# Substitutions in a minibinder against a Flavobacterium lipocalin-like protein

The target is a lipocalin-like domain-containing protein from Flavobacterium.

Target sequence: MKSKILLLMLIFILFSCKKRDELGLTNPKKKWVYYDSDNKFDKDSSEFITYLKFDNNGKCVNYFFNGNQYNAYMEWEFTKSDSILKISDNKFLITKIYNDSILMKDLKYNRKVKFLNWNILEK

Starting binder sequence: SEEIKRLIAELEEIAERNPHLRPYLPFLRALRDGNGNEVFPAFNVSPKTKDFRRFRRVLRELIKALQ

Folding the sequences together gives this model.
């Protein structure tokens, strides 16, 4: 009796997943920086101004690196069927997903870009 | 403030004439208008061109003024 009820609760929890972060953006340990992927990375010739934090409620926020919030929340959504990540008025076609980087095309400017997890750049 | 507006205008001018910096125009225009609802891009600076060095320098001044 108890084990069947527990199993049903586990199945219900698995079924009740609403929004899933297939991109890994919402990991609270990660700070995402926007980088132009047409250029070879070189930290001496790169300038990172803010990082993004994403949450599971479809919100994200830019922060300055001193921790001050740059802006109010923005809305984000990933649509799996067409691989489009929308952040406010920006649209990105996701082309490749790695643990610490997400390769994409900025559809407004038709440019290869990426999000990079700042923690791996900090080293 | 006047200083912030001047810095944004300078960045816009540089970005408009440099195709690799054009993706920053929506962010710069949002800053100018007091609406920060844009992805805030990082950029590669190039020590080989005056425009990219000036863009980096002015952008650092702007960020400092915004903090």
């Amino acid at each position: 009796m108890k084990s069947k009820i527990l199993l049903l609760m586990l199945i219900f929890i698995l079924f009740s997943c609403k929004k899933r972060d297939e991109l890994g953006l919402t990991n609270p340990k990660k700070k995402w920086v926007y980088y132009d992927s047409d250029n070879k990375f070189d930290k001496d010739s790169s300038e990172f101004i803010t990082y993004l934090k994403f949450d599971n409620n479809g919100k994200c926020v830019n922060y300055f690196f001193n921790g001050n919030q740059y802006n109010a929340y923005m809305e984000w959504e990933f649509t799996k069927s067409d691989s489009i990540l929308k952040i406010s008025d920006n649209k990105f076609l996701i082309t490749k997903i790695y643990n610490d980087s997400i390769l994409m095309k900025d559809l407004k400017y038709n440019r290869k870009v990426k999000f990079l997890n700042w923690n791996i750049l900090e080293k | 403030s006047e200083e912030i507006k001047r810095l944004i205008a300078e960045l816009e001018e540089i970005a408009e004439r440099n195709p690799h910096l054009r993706p920053y125009l929506p962010f710069l225009r949002a800053l100018r208008d007091g609406n920060g609802n844009e992805v805030f891009p990082a950029f590669n600076v190039s020590p080989k061109t005056k425009d990219f060095r000036r863009f980096r320098r002015v952008l650092r001044e702007l960020i400092k003024a915004l903090q």

Every structure and every change in binding described here comes from computation, and none has been measured.

## Trial 1: Leu59→Glu

The starting design serves as the first baseline. Its Leu59, in helix 3, rests against target Ile49. Taken alone, the Leu59→Glu variant is predicted to bind less tightly than the baseline.

The model cannot place this variant reliably, so its contacts are unknown. A charged carboxylate is plausibly a poor partner for the nonpolar isoleucine. Leu59 stays.

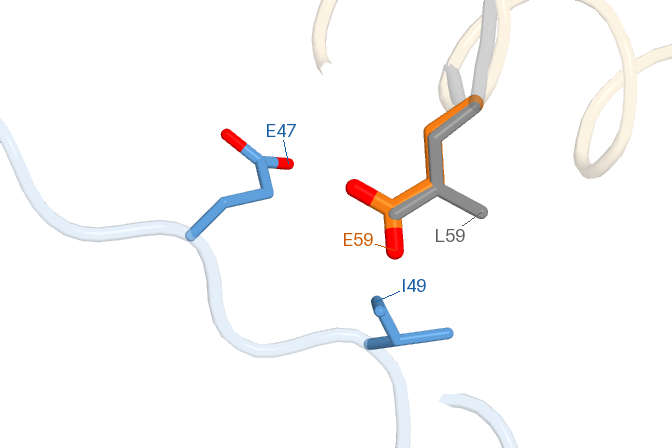
Leu59→Glu is overlaid on the baseline pose near target Glu47 and Ile49, with the old side chain in gray, the new one in orange and target residues in blue. Here and below, any dashes link polar atoms that lie close in one sampled model; a bond that most other predictions lack is treated as absent in the text.

## Trial 2: Leu66→Ser

Binder Leu66, at the end of helix 3, lies against target Phe64. Leu66→Ser weakens predicted binding and is dropped.

No dependable arrangement of the complex emerges. The likely cost is lost hydrophobic surface, since a small, polar serine covers little of an aromatic ring.

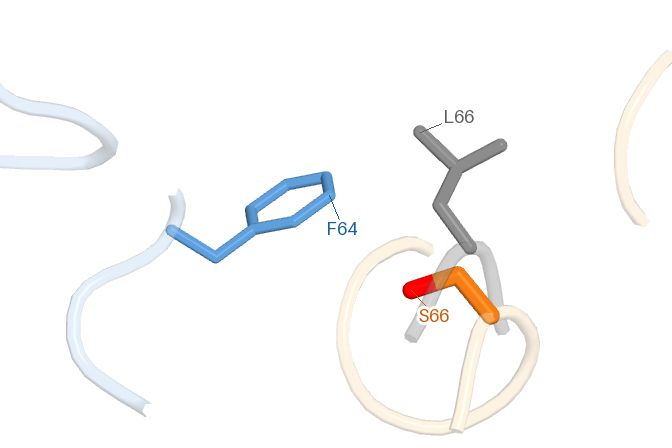
Leu66→Ser is overlaid on the baseline pose beside target Phe64.

## Trial 3: Leu66→Gly

This substitution removes the same leucine side chain from target Phe64 altogether. Per the model, Leu66→Gly probably impairs recognition of the target.

The binder's placement is again uncertain. Glycine may loosen the helix, but the simplest reading of both variants is that target Phe64 needs a sizeable nonpolar neighbour. The baseline keeps Leu66.

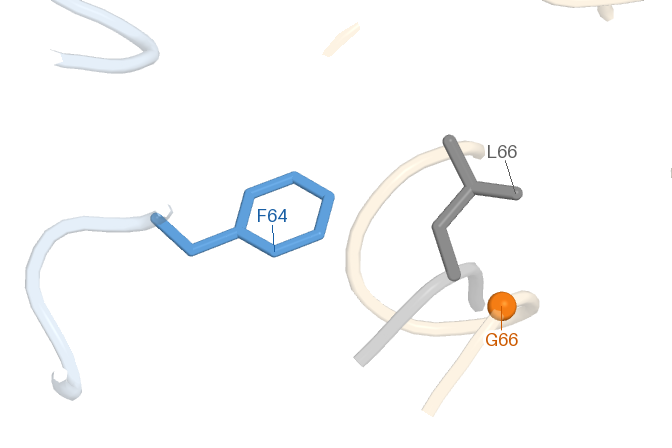
Leu66→Gly is superimposed on the baseline pose with target Phe64.

## Trial 4: Asn37→His

Asn37 sits in the binder's long loop between helices 2 and 3, where it touches target Met74. If Asn37→His is tested, it is expected to come out about level with the baseline.

Histidine only grazes target Tyr70. Binder Gly36, Phe43 and Asn44 lose hydrogen bonds, while binder Arg56 gains one to the backbone of target Ser46. The loop appears able to rearrange at little net cost. Asn37 is retained.

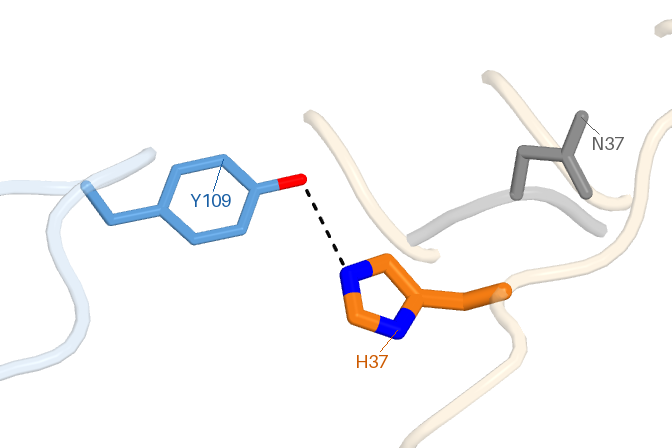
Asn37→His appears with target Tyr109, the baseline binder laid onto the variant's pose.

## Trial 5: Phe43→Leu

In the same loop, binder Phe43 contacts target Glu47, and their backbones share a hydrogen bond. In the prediction, the Phe43→Leu variant is about as good a binder as the baseline.

Leucine holds no consistent target contact. Binder Asn44 loses its bond to target Ser46 and binder Val45 leaves target Ser45, while binder Phe27 meets target Tyr70, which may compensate. The substitution is not kept.

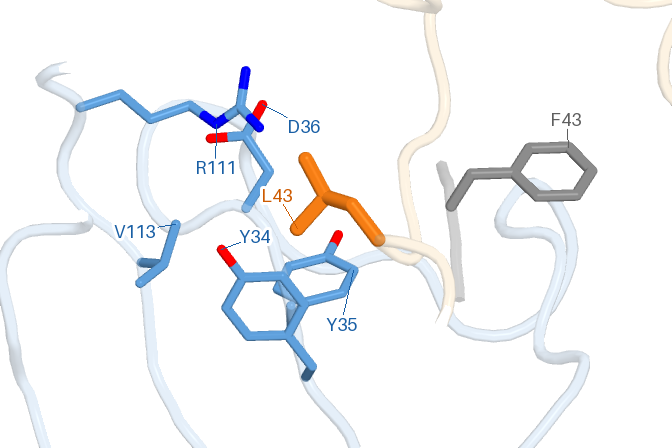
Phe43→Leu is shown near target Tyr34, Tyr35, Asp36 and Arg111, with the baseline binder fitted to the variant's pose.

## Trial 6: Gly36→Phe

Binder Gly36, early in the loop, hydrogen-bonds through its backbone to target Asn71. On its own, the Gly36→Phe variant is predicted to bind far less tightly than the baseline.

The modelled complex is too uncertain to yield contacts. A rigid, bulky ring may be hard to fit here, and it offers no side-chain hydrogen bond in return. The baseline is unchanged.

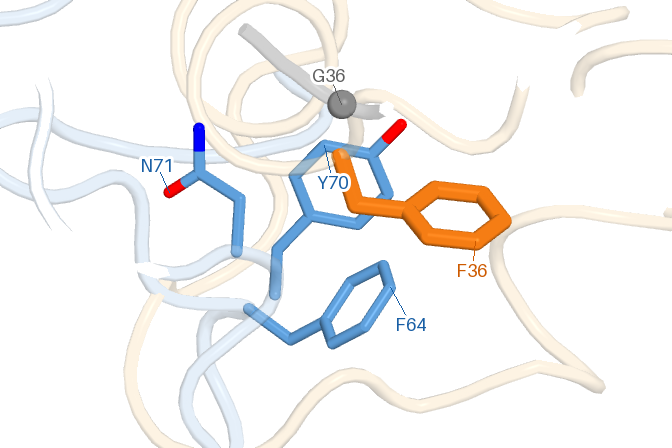
Gly36→Phe is overlaid on the baseline pose near target Phe64, Tyr70 and Asn71.

## Trial 7: Gly36→Arg

The same glycine, with its backbone bond to target Asn71, now gives way to arginine. Gly36→Arg greatly strengthens predicted binding and becomes the baseline.

Arg36 preserves that bond, lies along target Tyr70 and Asn71, and hydrogen-bonds to the Tyr70 backbone. Binder Asn37 also gains a bond to target Asn71. Size alone therefore seems not to be phenylalanine's problem. Arginine probably suits the site because its chain can bend along the surface and ends in a hydrogen-bond donor.

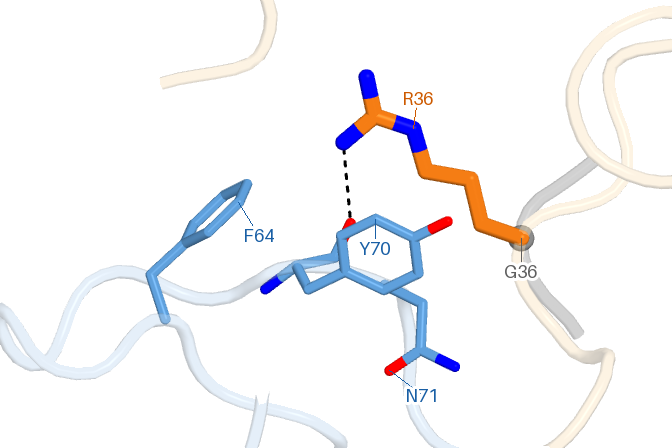
Gly36→Arg is shown with target Phe64, Tyr70 and Asn71.

## Trial 8: Ser46→His

In this baseline, binder loop residue Ser46 pairs with target Ser45 through a backbone hydrogen bond. According to the model, Ser46→His probably leaves recognition of the target intact.

Histidine makes no lasting contact, and binder Arg56 no longer touches target Ser45. These contacts seem to contribute little. Ser46 stays.

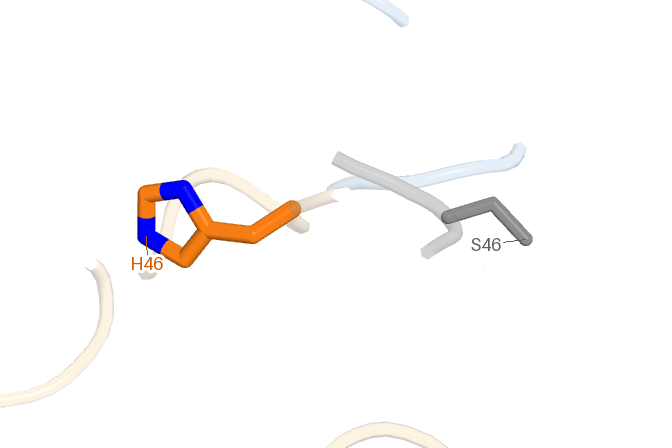
Ser46→His is shown with the baseline binder laid onto the variant's pose and no target residue near enough to draw.

## Trial 9: Ile63→Glu

Binder Ile63, in helix 3, sits against target Ile49 and Phe64. If tested, Ile63→Glu is expected to finish roughly even with the baseline.

Glutamate still touches both residues, perhaps through its methylene groups. Binder Gln67 gains a hydrogen bond to target Asn66, which may offset packing lost by binder Arg36, Arg56 and Arg60. The baseline keeps Ile63.

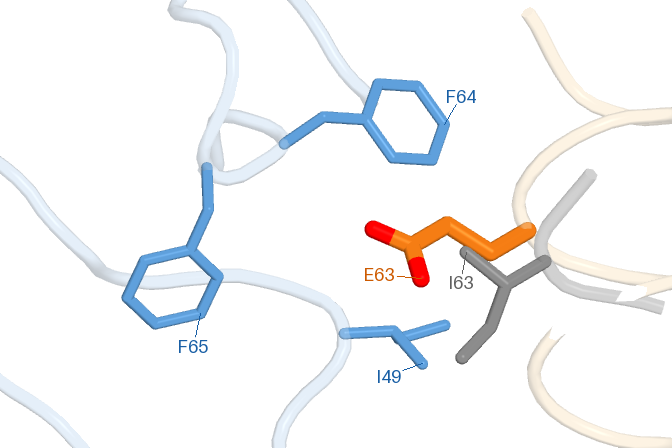
Ile63→Glu is shown beside target Ile49, Phe64 and Phe65.

## Trial 10: Ser46→Thr

Threonine adds a methyl group to binder Ser46, the backbone partner of target Ser45. As modelled, the Ser46→Thr variant is about as good a binder as the baseline.

Thr46 merely brushes target Ser45. Binder Phe27 picks up target Tyr70, while binder Val39 leaves target Phe92 and binder Arg56 leaves target Asp44 and Ser45. The shifts apparently balance or matter little, and the substitution is set aside.

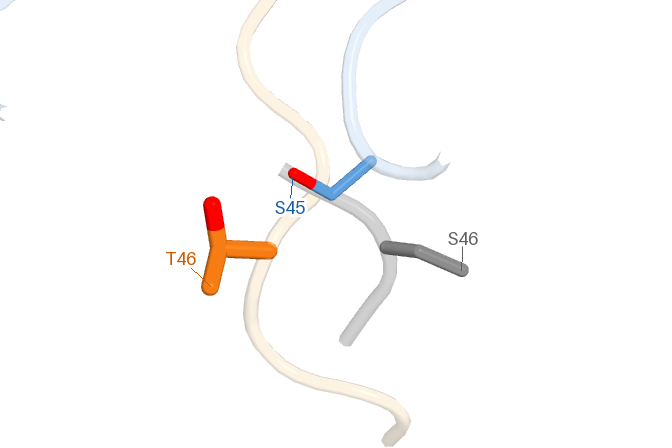
Ser46→Thr appears beside target Ser45, with the baseline binder fitted to the variant's pose.

## Trial 11: Ser46→Ala

Alanine removes the hydroxyl from binder Ser46, whose bond to target Ser45 uses only the backbone. Taken alone, the Ser46→Ala variant may well bind as tightly as the baseline, by the model's estimate.

Ala46 keeps only a faint contact with target Ser45. Binder Arg56 loses that residue, and binder Phe27 again gains target Tyr70. With histidine, threonine and alanine all neutral, this side chain seems unimportant. Serine remains.

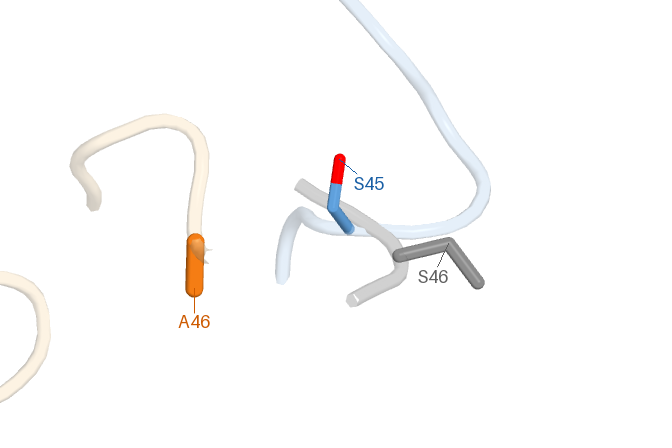
Ser46→Ala appears with target Ser45, the baseline binder superimposed on the variant's pose.

## Trial 12: Phe40→Pro

Binder Phe40, in the long loop, leans on target Ile49 in the baseline. Phe40→Pro strengthens computed binding and is carried forward with Arg36.

Proline keeps that contact, but binder Val39 loses target Phe92, and binder Arg56 loses target Asp44 and Ser45. The contacts do not explain the gain. One possibility is that proline's ring restricts the backbone to a shape that suits the target.

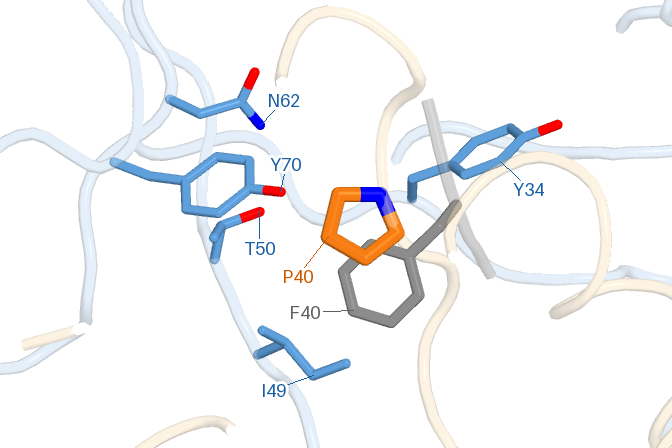
Phe40→Pro is shown among target Tyr34, Ile49, Thr50, Asn62 and Tyr70.

## Trial 13: Leu66→Glu

Binder Leu66 still rests on target Phe64, and glutamate is a charged replacement of similar size. Per the model, Leu66→Glu probably impairs recognition of the target.

Glu66 reaches the same ring, so contact alone seems insufficient. Together with serine and glycine, it suggests that this position needs hydrophobic bulk. Leu66 stays.

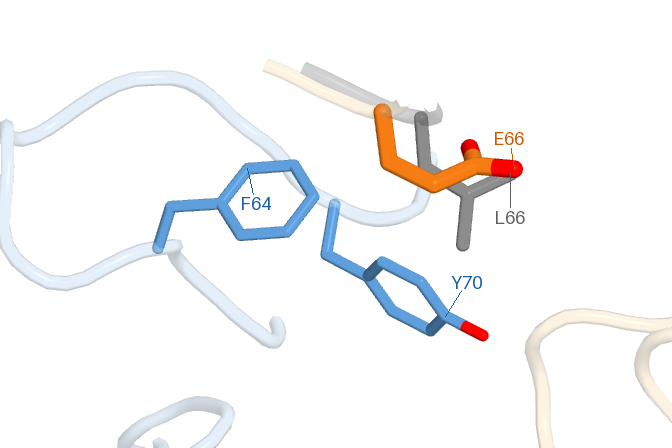
Leu66→Glu is shown with target Phe64 and Tyr70.

## Trial 14: Glu38→Asp

Binder loop residue Glu38 forms a salt bridge with target Lys108 and hydrogen bonds to target Asn90 and Tyr109. If Glu38→Asp is tested, it is predicted to come out behind the baseline.

Aspartate keeps all these interactions. Elsewhere, binder Ala42 loses target Tyr35 and binder Val45 loses its backbone bond to target Ser45, although binder Arg56 regains a bond to target Asp44. The shorter side chain may pull the loop out of position to reach the same partners. Glu38 is retained.

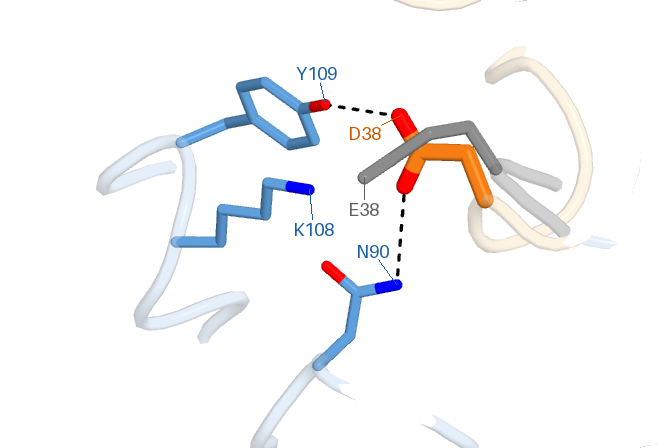
Glu38→Asp is shown with target Asn90, Lys108 and Tyr109.

## Trial 15: Pro23→Arg

Binder Pro23, in helix 2, makes only glancing contact with target Asp36 and Arg111. The Pro23→Arg variant is computed to be about as good a binder as the baseline.

Arginine settles against target Asp36 without forming a salt bridge. Binder Pro41 leaves target Tyr34, binder Ala42 loses its backbone bond to that tyrosine, and binder Arg56 loses packing with target Glu47. Gains and losses plausibly cancel, and Pro23 stays.

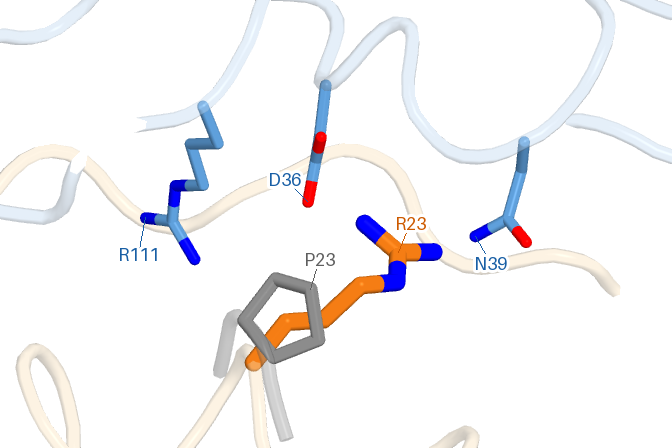
Pro23→Arg is shown near target Asp36, Asn39 and Arg111.

## Trial 16: Ala42→Phe

Binder loop residue Ala42 shares a backbone hydrogen bond with target Tyr34 and tucks against target Tyr35 and Phe48. By itself, the Ala42→Phe variant is expected to bind less tightly than the baseline.

Phenylalanine touches all of these and target Asp36, but the backbone bond disappears. Binder Arg56 also trades packing with target Glu47 for a bond to target Asp44. The ring probably holds the loop away from the target's strand. The substitution is dropped.

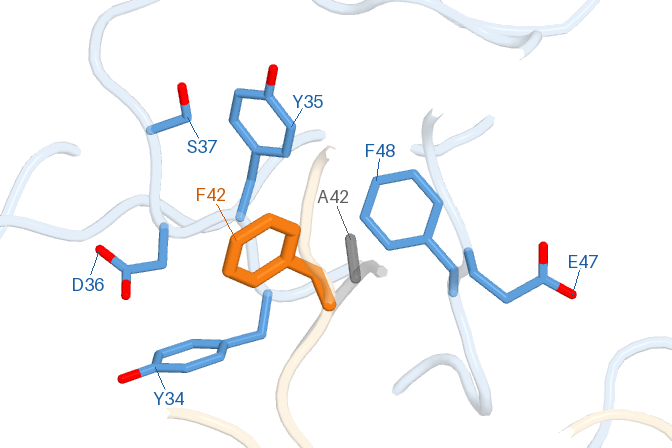
Ala42→Phe is shown among target Tyr34, Tyr35, Asp36 and Phe48.

## Trial 17: Ala42→Glu

A flexible, charged side chain now replaces the same alanine beside target Tyr34, Tyr35 and Phe48. Ala42→Glu weakens modelled binding, so Ala42 remains.

Glutamate keeps target Tyr35 and Phe48 and bonds to the backbone of target Asp36. The backbone pairing with target Tyr34 is lost again, as is the bond from binder Asn37 to target Asn71. Both larger residues point to limited room. The missing backbone bond is unlikely to be the whole cause, since Pro23→Arg loses it without a predicted penalty.

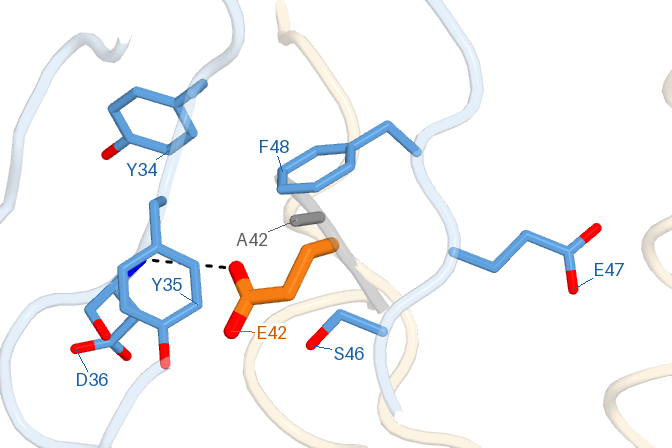
Ala42→Glu is shown with target Tyr34, Tyr35, Asp36 and Phe48.

## Trial 18: Val39→Ile

Binder Val39 reaches from the loop to target Tyr34 and Leu52, both in strands. According to the model, Val39→Ile probably enhances recognition of the target, and it joins the baseline.

Isoleucine keeps both contacts and adds target Ile87. Binder Pro40 now meets target Tyr70, while binder Asn44 touches target Tyr35 and bonds to the backbone of target Lys40. The extra carbon likely fills a hydrophobic pocket more completely and may help seat the loop.

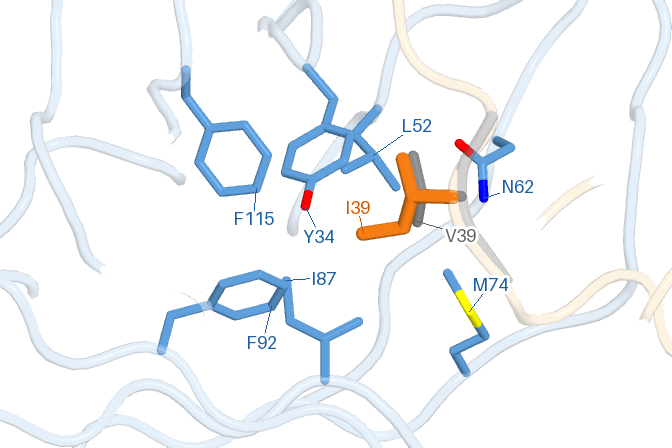
Val39→Ile is shown among target residues including Tyr34, Leu52, Ile87 and Phe92.

## Trial 19: Leu28→Phe

Binder Leu28, in helix 2, has no consistent contact with the target. If tested, Leu28→Phe is expected to come out ahead of the baseline, and it is kept.

Phenylalanine has no lasting target contact either, but new hydrogen bonds join the backbone of binder Pro23 to target Arg111, binder Tyr24 to target Asn39, and binder Asn37 to target Ser88. Binder Phe27 and Pro40 leave target Ile49, and binder Arg36 loses packing with target Asn71. The benefit is presumably indirect, perhaps through internal packing that repositions the helix and loop.

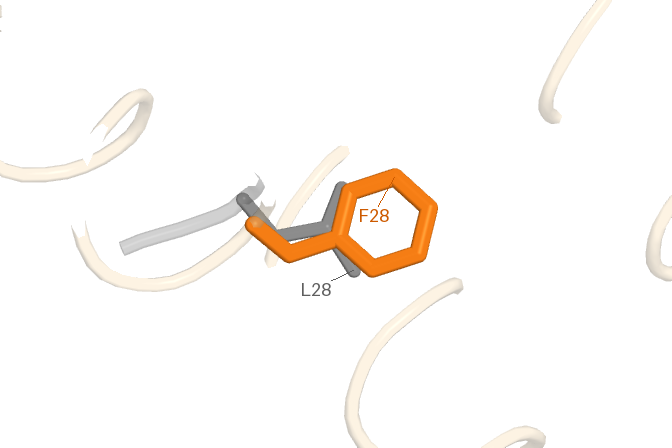
Leu28→Phe is shown with no target residue close enough to draw.

## The resulting design

The best design carries Leu28→Phe/Gly36→Arg/Val39→Ile/Phe40→Pro. It is predicted to bind far better than the starting design, and its interface is modelled with confidence.

Final binder sequence: SEEIKRLIAELEEIAERNPHLRPYLPFFRALRDGNRNEIPPAFNVSPKTKDFRRFRRVLRELIKALQ

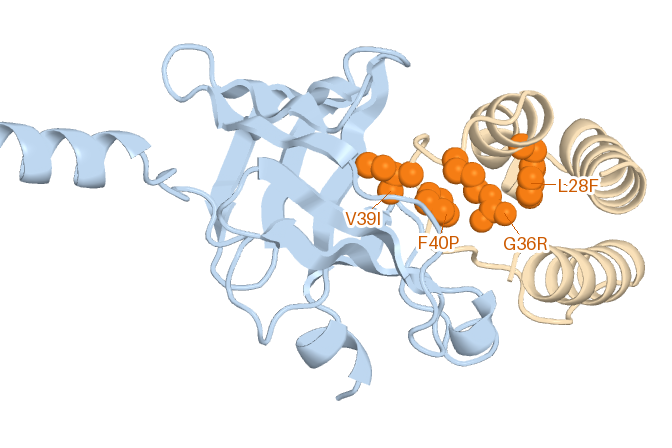
The whole complex shows the target in pale blue, the binder in pale orange, and the side chains of Leu28→Phe/Gly36→Arg/Val39→Ile/Phe40→Pro as orange spheres.

## What this target wants from a binder

The predictions favor an interface centred on binder loop positions 36 to 42. Arginine at 36 gives the largest predicted gain, bonding to target Tyr70 and Asn71. Position 38 favors glutamate's length for its salt bridge with target Lys108. Isoleucine at 39 suits the hydrophobic site formed by target Tyr34, Leu52, Ile87 and Phe92. Proline is preferred to phenylalanine at 40, and a small alanine at 42 allows backbone pairing with target Tyr34.

The binder's helices support this loop. In helix 3, the predictions favor leucine at 59 and 66, which in the final complex cover target Phe48 and Phe64 respectively. Binder Arg56 and Arg60 form salt bridges with target Glu47, though no trial tests them directly. In helix 2, phenylalanine is favored at 28, apparently for an indirect effect.

The predictions argue against phenylalanine at binder position 36 most strongly, and also against aspartate at 38, large side chains at 42, glutamate at 59, and small or charged residues at 66. Binder positions 23, 37, 43, 46 and 63 tolerate the substitutions tried on earlier baselines, but none of those improves predicted binding.